The target was the bacterial hydrogenase assembly protein HypC.

Target sequence: MCLAIPMKIKIIRGEFAQVEAGRLKRQINIQLLSSLKKGDYVIVHAGFAIKKLDPEQAKETLRMFDEIH

Starting nanobody (VHH), numbered sequentially along the chain: QVQLQESGGGLVQAGGSLKLSCTASGLTGSVAASGWFRQIARKKREFVASIHVIDGSTNYLDSVKGRFIISRDDAKNTLYLQMNSLKPEDTAVYYCAALISYYYGGIISASLYWGQGTQVTVSS

Predicted structure:
Amino acid sequence: MCLAIPMKIKIIRGEFAQVEAGRLKRQINIQLLSSLKKGDYVIVHAGFAIKKLDPEQAKETLRMFDEIH
Amino acid sequence: QVQLQESGGGLVQAGGSLKLSCTASGLTGSVAASGWFRQIARKKREFVASIHVIDGSTNYLDSVKGRFIISRDDAKNTLYLQMNSLKPEDTAVYYCAALISYYYGGIISASLYWGQGTQVTVSS
Repeated sequence: MCLAIPMKIKIIRGEFAQVEAGRLKRQINIQLLSSLKKGDYVIVHAGFAIKKLDPEQAKETLRMFDEIH
Repeated sequence: QVQLQESGGGLVQAGGSLKLSCTASGLTGSVAASGWFRQIARKKREFVASIHVIDGSTNYLDSVKGRFIISRDDAKNTLYLQMNSLKPEDTAVYYCAALISYYYGGIISASLYWGQGTQVTVSS
């Protein structure tokens, strides 16, 4: 299982959202998830959000990324 | 050519159950995620449920949580939607969708593919 960096929803525009992880900024497709809002964290695969993380999952995953290079 | 074929739709009484199936064929990539959407007459198609293939995590439209269960049989490349406690407002054409990823030249790309739809009609 690959460790994927969580990306934070900043703006939602229809079927797309702008997301950030540190200084990385992207537009992604969010059609496969429901009830996303600004501030939610998602796992992204090839430009698509495929999993919404709860806040505790997001914090733990981000802590793990801070511990590796 | 990738094809998604839904089946299992039909007419059912309110309170009843149906199980939809969607079989993928012609795959040239890997299924990363799958989902069900529905189109109620004269409305935009809406998300119903999705599943992340690798870890099995799911997401549901709030109005179907606890009544619908999405699942997959990876060996058969088949996606399911068990629909319980059906209500007349669940009447719609149900579409399956698959996010198929491709690895080419060191780059991963993905496309969302759609089936043709299967009618579900819930009578009161």

All structures and binding outcomes here came from a predictive model, and none was measured in the laboratory.

## Mutant 1: N59G

N59G in CDR2 underperformed the starting design in silico. Asn59 had rested against the target's Leu33 and formed hydrogen bonds with both the backbone and side chain of its Ser34. Glycine has no side chain to do either job, which may explain why the model could not place the mutant reliably. The starting design remained the current lead.

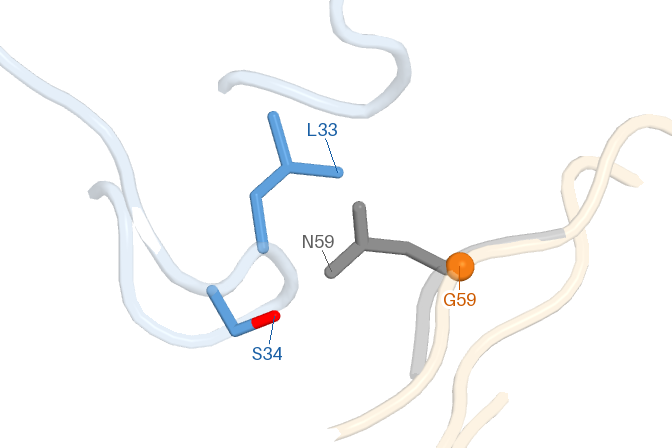
N59G near target Leu33 and Ser34, with the old side chain in gray, the new one in orange and target residues in blue. Dashes in these pictures mark polar contacts in a single prediction; only those that persist from model to model count as bonds in the text.

## Mutant 2: A32G + I108F

A32G + I108F was predicted to impair binding severely. Ala32 in CDR1 had packed against the target's His45, while Ile108 in CDR3 only grazed target His45 and Ala46. No dependable pose emerged. Losing the alanine methyl group or introducing a rigid ring could each have been responsible, and both edits were dropped.

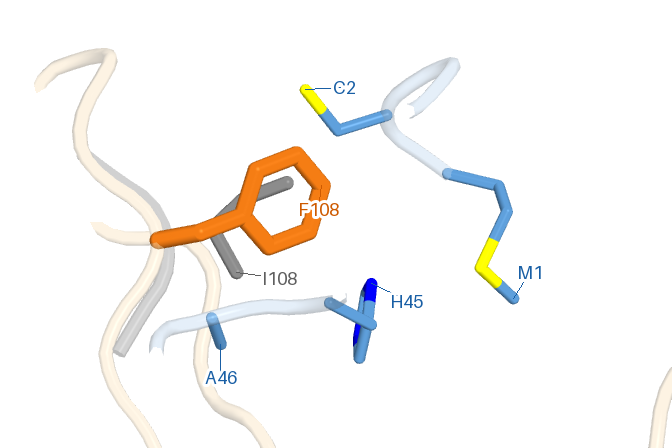
I108F shown with target Met1, Cys2, His45 and Ala46.

## Mutant 3: L112F

With L112F in CDR3, predicted affinity decreased. Leu112 had lain against the target's Leu32 and Phe48, a nonpolar patch well suited to leucine. Phenylalanine is also hydrophobic, but its larger, flatter side chain may have fitted less well. The mutant's pose was too uncertain to confirm this, and leucine stayed.

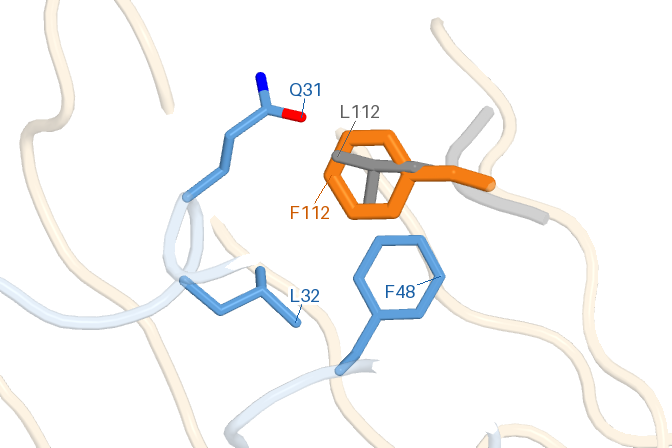
L112F beside target Gln31, Leu32 and Phe48.

## Mutant 4: S57N

S57N in CDR2 made the nanobody less likely to bind, by the model. Asparagine leaned on the target's Lys51 just as serine had, so the larger polar group found no new partner. Elsewhere, binder Ala33 lost its contact with target Ile50, which may have contributed to the decline. The current lead was unchanged.

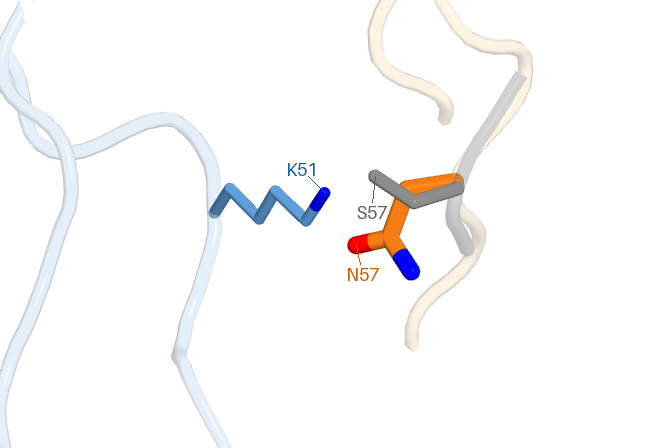
S57N next to target Lys51.

## Mutant 5: D55L

D55L was predicted to diminish binding sharply. Asp55, in CDR2, had both touched the target's Lys51 and formed a salt bridge with it. Leucine is similar in size but cannot pair with a positive charge, and the model found no convincing arrangement for the complex. The charge pair therefore seemed important, and aspartate was retained.

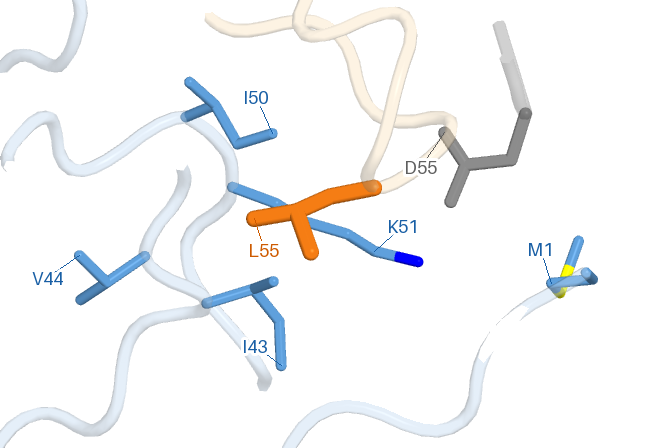
D55L laid onto the earlier design's pose, with target Met1, Ile43, Val44, Ile50 and Lys51.

## Mutant 6: S109T

S109T in CDR3 left predicted affinity essentially unchanged. Serine and threonine both just brushed the target's Ala46. At this fringe of the interface the added methyl group apparently had little to gain or disturb, and the edit was not carried forward.

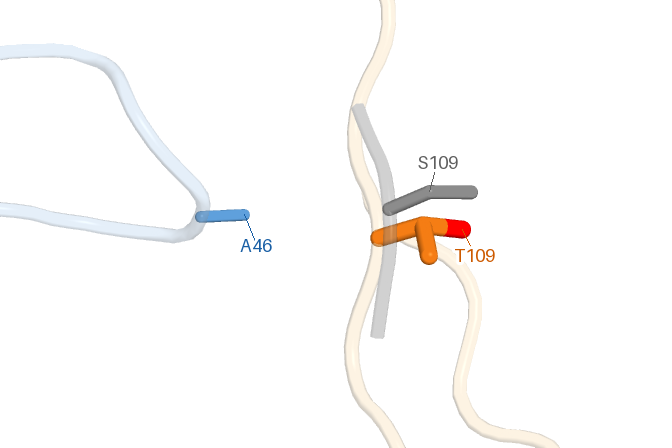
S109T near target Ala46.

## Mutant 7: S57D + A110W

S57D + A110W underperformed the current lead by a wide margin in silico. Ser57 had contacted the target's Lys51, and Ala110 in CDR3 had made glancing contact with target Ala46 and Phe48. Aspartate might suit a nearby lysine, whereas tryptophan needs far more room than alanine. Without a reliable pose or separate mutants, neither edit could be singled out, and both were discarded.

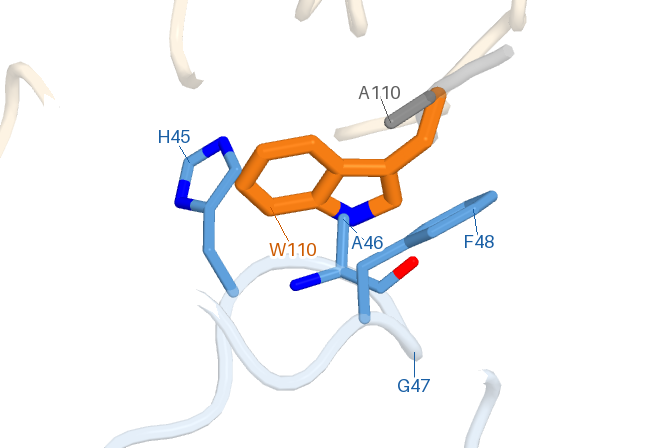
A110W laid onto the earlier design's pose, with target His45, Ala46, Gly47 and Phe48.

## Mutant 8: N59D

N59D was predicted to improve binding. Like asparagine, aspartate touched the target's Leu33 and formed a hydrogen bond to the backbone of Ser34, although in this structure it packed against Ser34 instead of bonding to its side chain. A carboxylate is a strong hydrogen bond acceptor, and its charge may also have suited the nearby target Lys52, though no salt bridge appeared here. This mutant became the current lead.

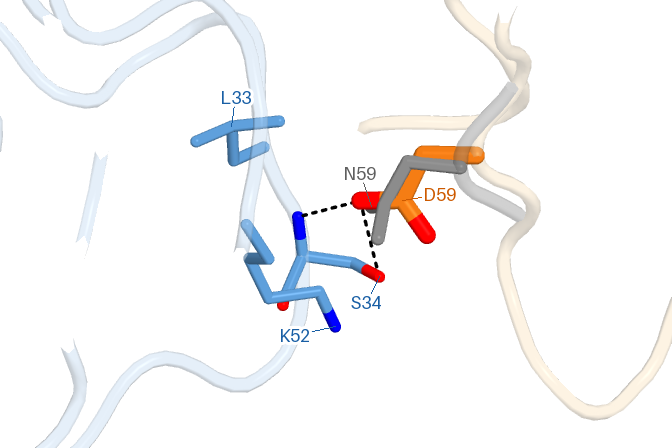
N59D with target Leu33, Ser34 and Lys52.

## Mutant 9: S57W

Predicted affinity increased with S57W. In the current lead, Ser57 scarcely reached the target's Lys51, whereas tryptophan spread across target Leu33, Lys51 and Lys52. Lysine has a long hydrocarbon stem beneath its charged tip, so a broad indole ring can pack against lysines as well as leucine. That coverage, which the earlier asparagine had not offered, probably explained the gain. Trp57 joined Asp59 in the current lead.

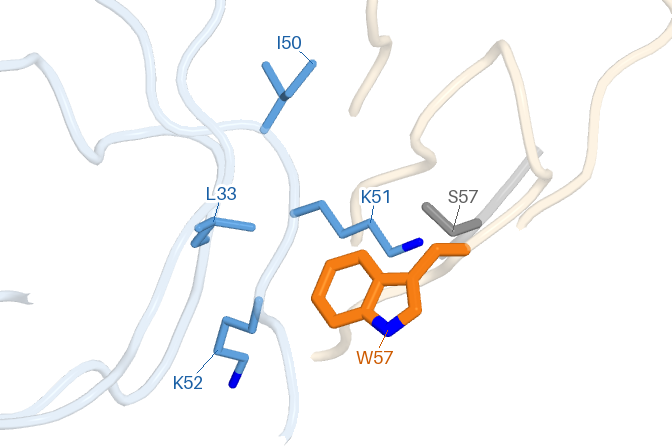
S57W with target Leu33, Ile50, Lys51 and Lys52.

## Mutant 10: W57H + D59N

W57H + D59N made the nanobody far less likely to bind, by the model. Trp57 had covered the target's Leu33, Lys51 and Lys52, while Asp59 had bonded to the backbone and side chain of target Ser34. The mutant, whose pose was uncertain, had both a smaller, more polar ring and one less negative charge. Either could have hurt, so the loss could not be apportioned. Trp57 and Asp59 were kept.

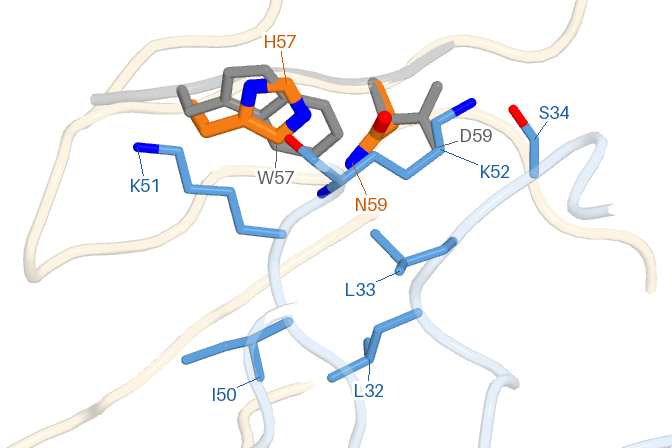
W57H + D59N laid onto the earlier design's pose, with target Leu32, Leu33, Ser34, Ile50, Lys51 and Lys52.

## Mutant 11: S101P

S101P in CDR3 was predicted to impair binding. Ser101 had nestled against the target's His45 and shared a hydrogen bond with it, but proline, which has no hydroxyl and restricts the backbone, hardly met that residue. Binder Ala110 gained contact with target Phe48, while binder Ala32 and Asp55 stopped packing against His45 and Lys51, respectively. The weaker hold on His45 was a plausible cause, and serine stayed.

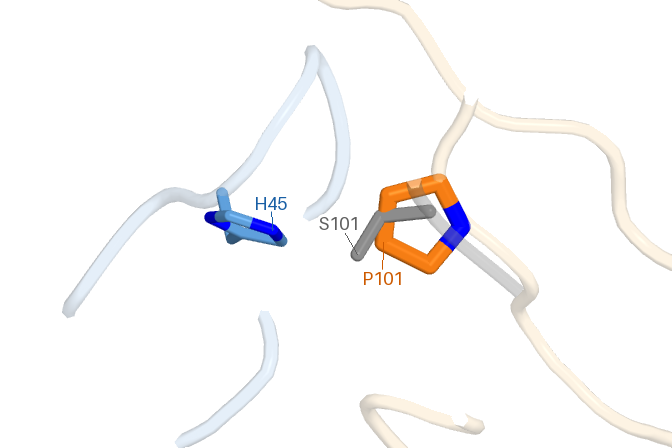
S101P beside target His45.

## Mutant 12: A32I + S111Y

A32I + S111Y outperformed the current lead in silico. Ile32 kept alanine's contact with the target's His45 and also reached target Ile50, a natural partner for a branched hydrophobic side chain. Meanwhile, binder Ala33 lost its contact with Ile50, and Asp55 its packing against Lys51. Position 111 in CDR3 had no persistent target contact as either serine or tyrosine. Ile32 offered the more visible explanation, but an indirect effect of Tyr111 could not be excluded. Both edits entered the current lead.

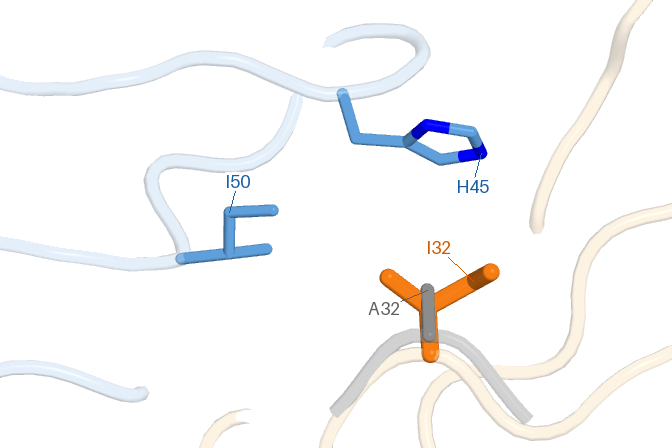
A32I with target His45 and Ile50.

## Mutant 13: L99Y

L99Y in CDR3 caused a large decrease in predicted affinity. Leu99 had sat against the target's Leu32 and Phe48. Tyrosine kept those contacts, added target His45 and Ile50, and formed hydrogen bonds to the backbone of His45 and Ala46, while binder Leu112 lost its contact with Leu32. The added contacts did not account for the result. The bulky ring may have crowded the nonpolar patch, a reminder that more contacts need not mean a better fit. Leucine was retained.

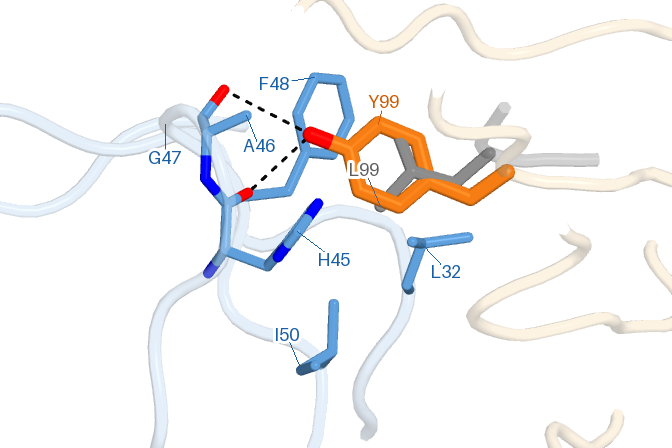
L99Y among target Leu32, His45, Ala46, Gly47, Phe48 and Ile50.

## Mutant 14: S50D

S50D in CDR2 was predicted to diminish binding greatly. The small hydroxyl of Ser50 had formed a hydrogen bond with the backbone of the target's Leu32. The mutant could not be positioned with confidence, perhaps because a larger, charged group was costly to bury beside target Leu32 and Leu33. Unlike serine, a carboxylate also cannot donate a hydrogen bond. The edit was dropped.

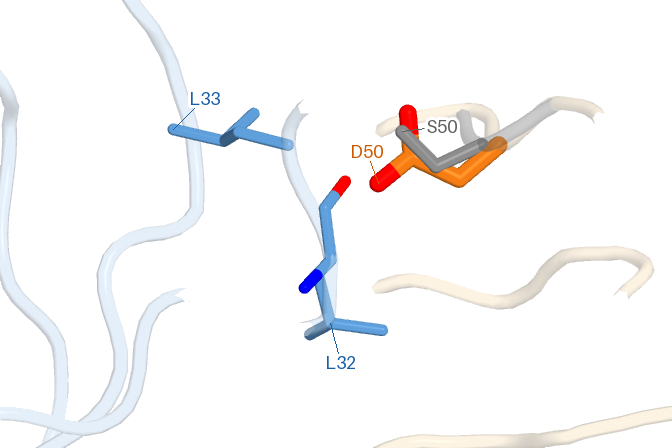
S50D near target Leu32 and Leu33.

## Mutant 15: S101H

S101H underperformed the current lead in silico. Histidine preserved both the packing and the hydrogen bond with the target's His45. Elsewhere, binder Asp59 gained a salt bridge to target Lys52, but binder Ile32 lost its contact with target Ile50. Taken with the proline mutant, this suggested that position 101 needed a side chain that was small as well as able to form hydrogen bonds. Ser101 stayed.

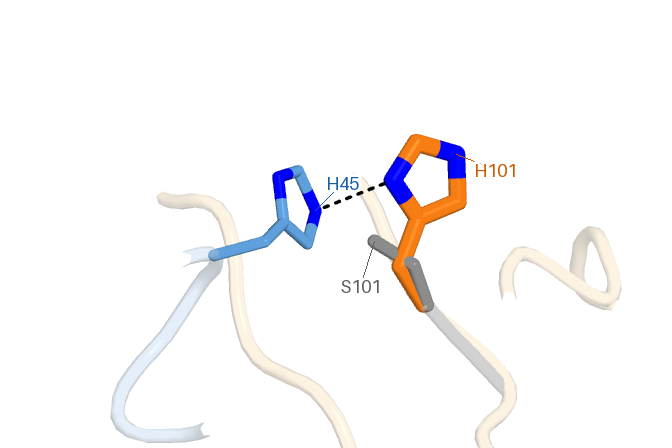
S101H next to target His45.

## Mutant 16: S109T

S109T, now made on the current lead, again had no appreciable effect on predicted binding. Both residues only skimmed the target's Ala46, so the edits accepted in the meantime had apparently given this position no larger role. Serine was kept.

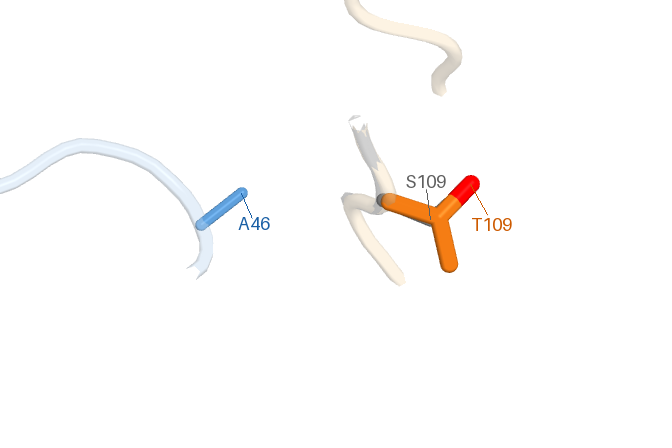
S109T beside target Ala46.

## Mutant 17: D59N

D59N on its own made the nanobody less likely to bind, by the model. Aspartate had packed against the target's Ser34 and bonded to its backbone, while asparagine bonded to both its backbone and side chain. Hydrogen bonding alone thus did not explain the preference for aspartate. In line with the earlier N59D result, negative charge near the target's lysines was a plausible reason, and Asp59 remained.

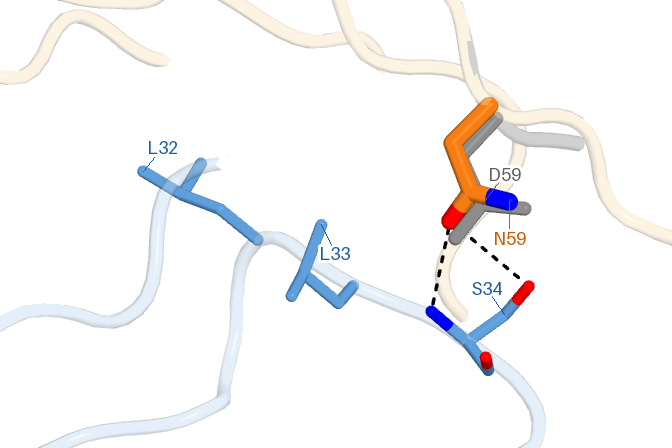
D59N with target Leu32, Leu33 and Ser34.

## Mutant 18: I108T

With I108T, the mutant performed about as well as the current lead in silico. Isoleucine and threonine each made only marginal contact with the target's His45 and Ala46. A smaller, more polar residue was tolerated, suggesting that little hydrophobic surface was buried here. The edit was not adopted.

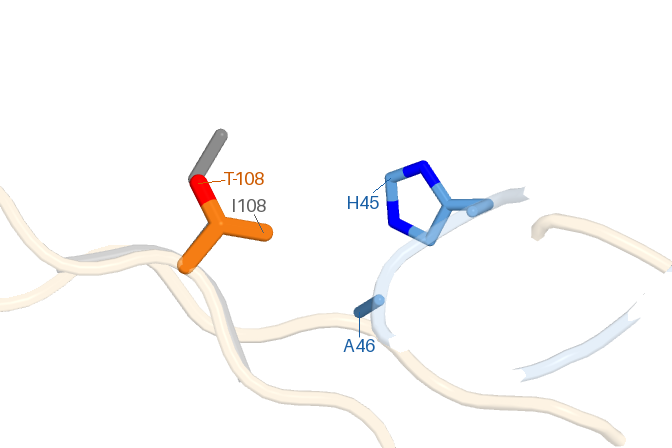
I108T near target His45 and Ala46.

## Mutant 19: H52V

H52V in CDR2 was predicted to boost binding. Histidine and valine both packed against the target's Ile50, but a compact aliphatic side chain may have matched isoleucine better than a polar ring did. Binder Asp59 also gained a salt bridge to target Lys52, possibly through a small adjustment of the loop. This mutant became the current lead.

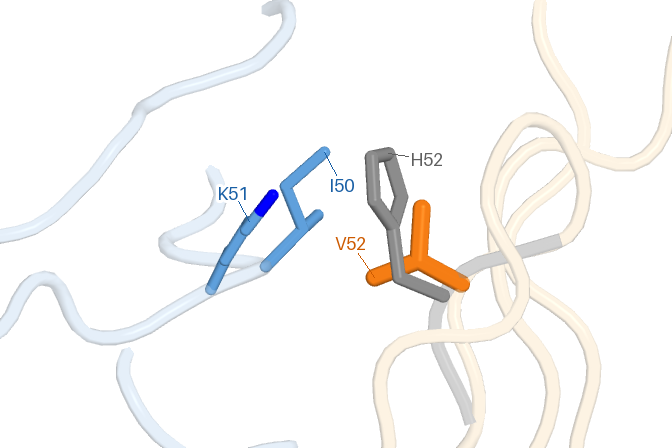
H52V with target Ile50 and Lys51.

## The final design

The best design overall carried A32I + H52V + S57W + N59D + S111Y. It far outperformed the starting nanobody in silico, and its interface was predicted with confidence.

Final sequence: QVQLQESGGGLVQAGGSLKLSCTASGLTGSVIASGWFRQIARKKREFVASIVVIDGWTDYLDSVKGRFIISRDDAKNTLYLQMNSLKPEDTAVYYCAALISYYYGGIISAYLYWGQGTQVTVSS

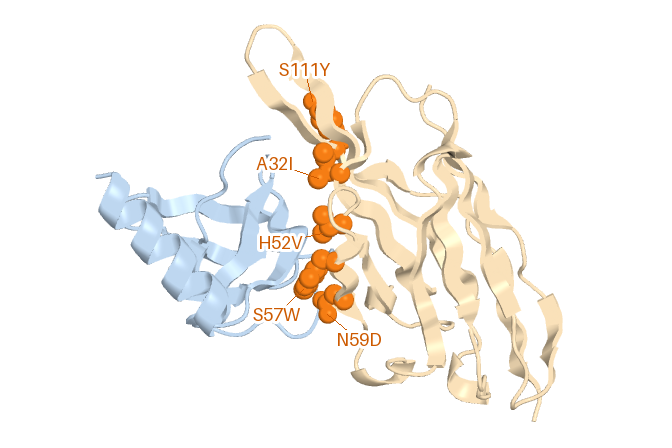
The whole final complex, with the target in pale blue, the binder in pale orange and side chains that differ from the start as orange spheres.

## What the predictions favored against HypC

The predictions favored well-fitted nonpolar side chains on the target's Leu32, Phe48 and Ile50. Binder Leu99 and Leu112 covered Leu32 and Phe48, with Ala110 also on Phe48, while Ile32 and Val52 met Ile50. The framework residues Phe37 and Phe47, which were never varied, lay along the target's Gln31 to Ser34 stretch.

Around the target's Lys51 and Lys52, the model favored a broad aromatic ring flanked by acids. Binder Trp57 packed against both lysines and target Leu33, Asp55 paired with Lys51, and Asp59 paired with Lys52 while bonding to target Ser34, as did the backbone of binder Tyr60. Small hydroxyl side chains were preferred at binder position 50, facing the backbone of target Leu32, and at position 101, facing target His45.

The predictions argued against aromatic replacements for the binder's Leu99 or Leu112, removing the charge at 55 or 59, aspartate at 50, asparagine at 57, and proline or histidine at 101. Positions 108 and 109 tolerated threonine without benefit. Overall, the favored binder placed aliphatic groups on the hydrophobic patch, reserved its added interface bulk mainly for the lysine stems, and put negative charge where a target lysine could meet it.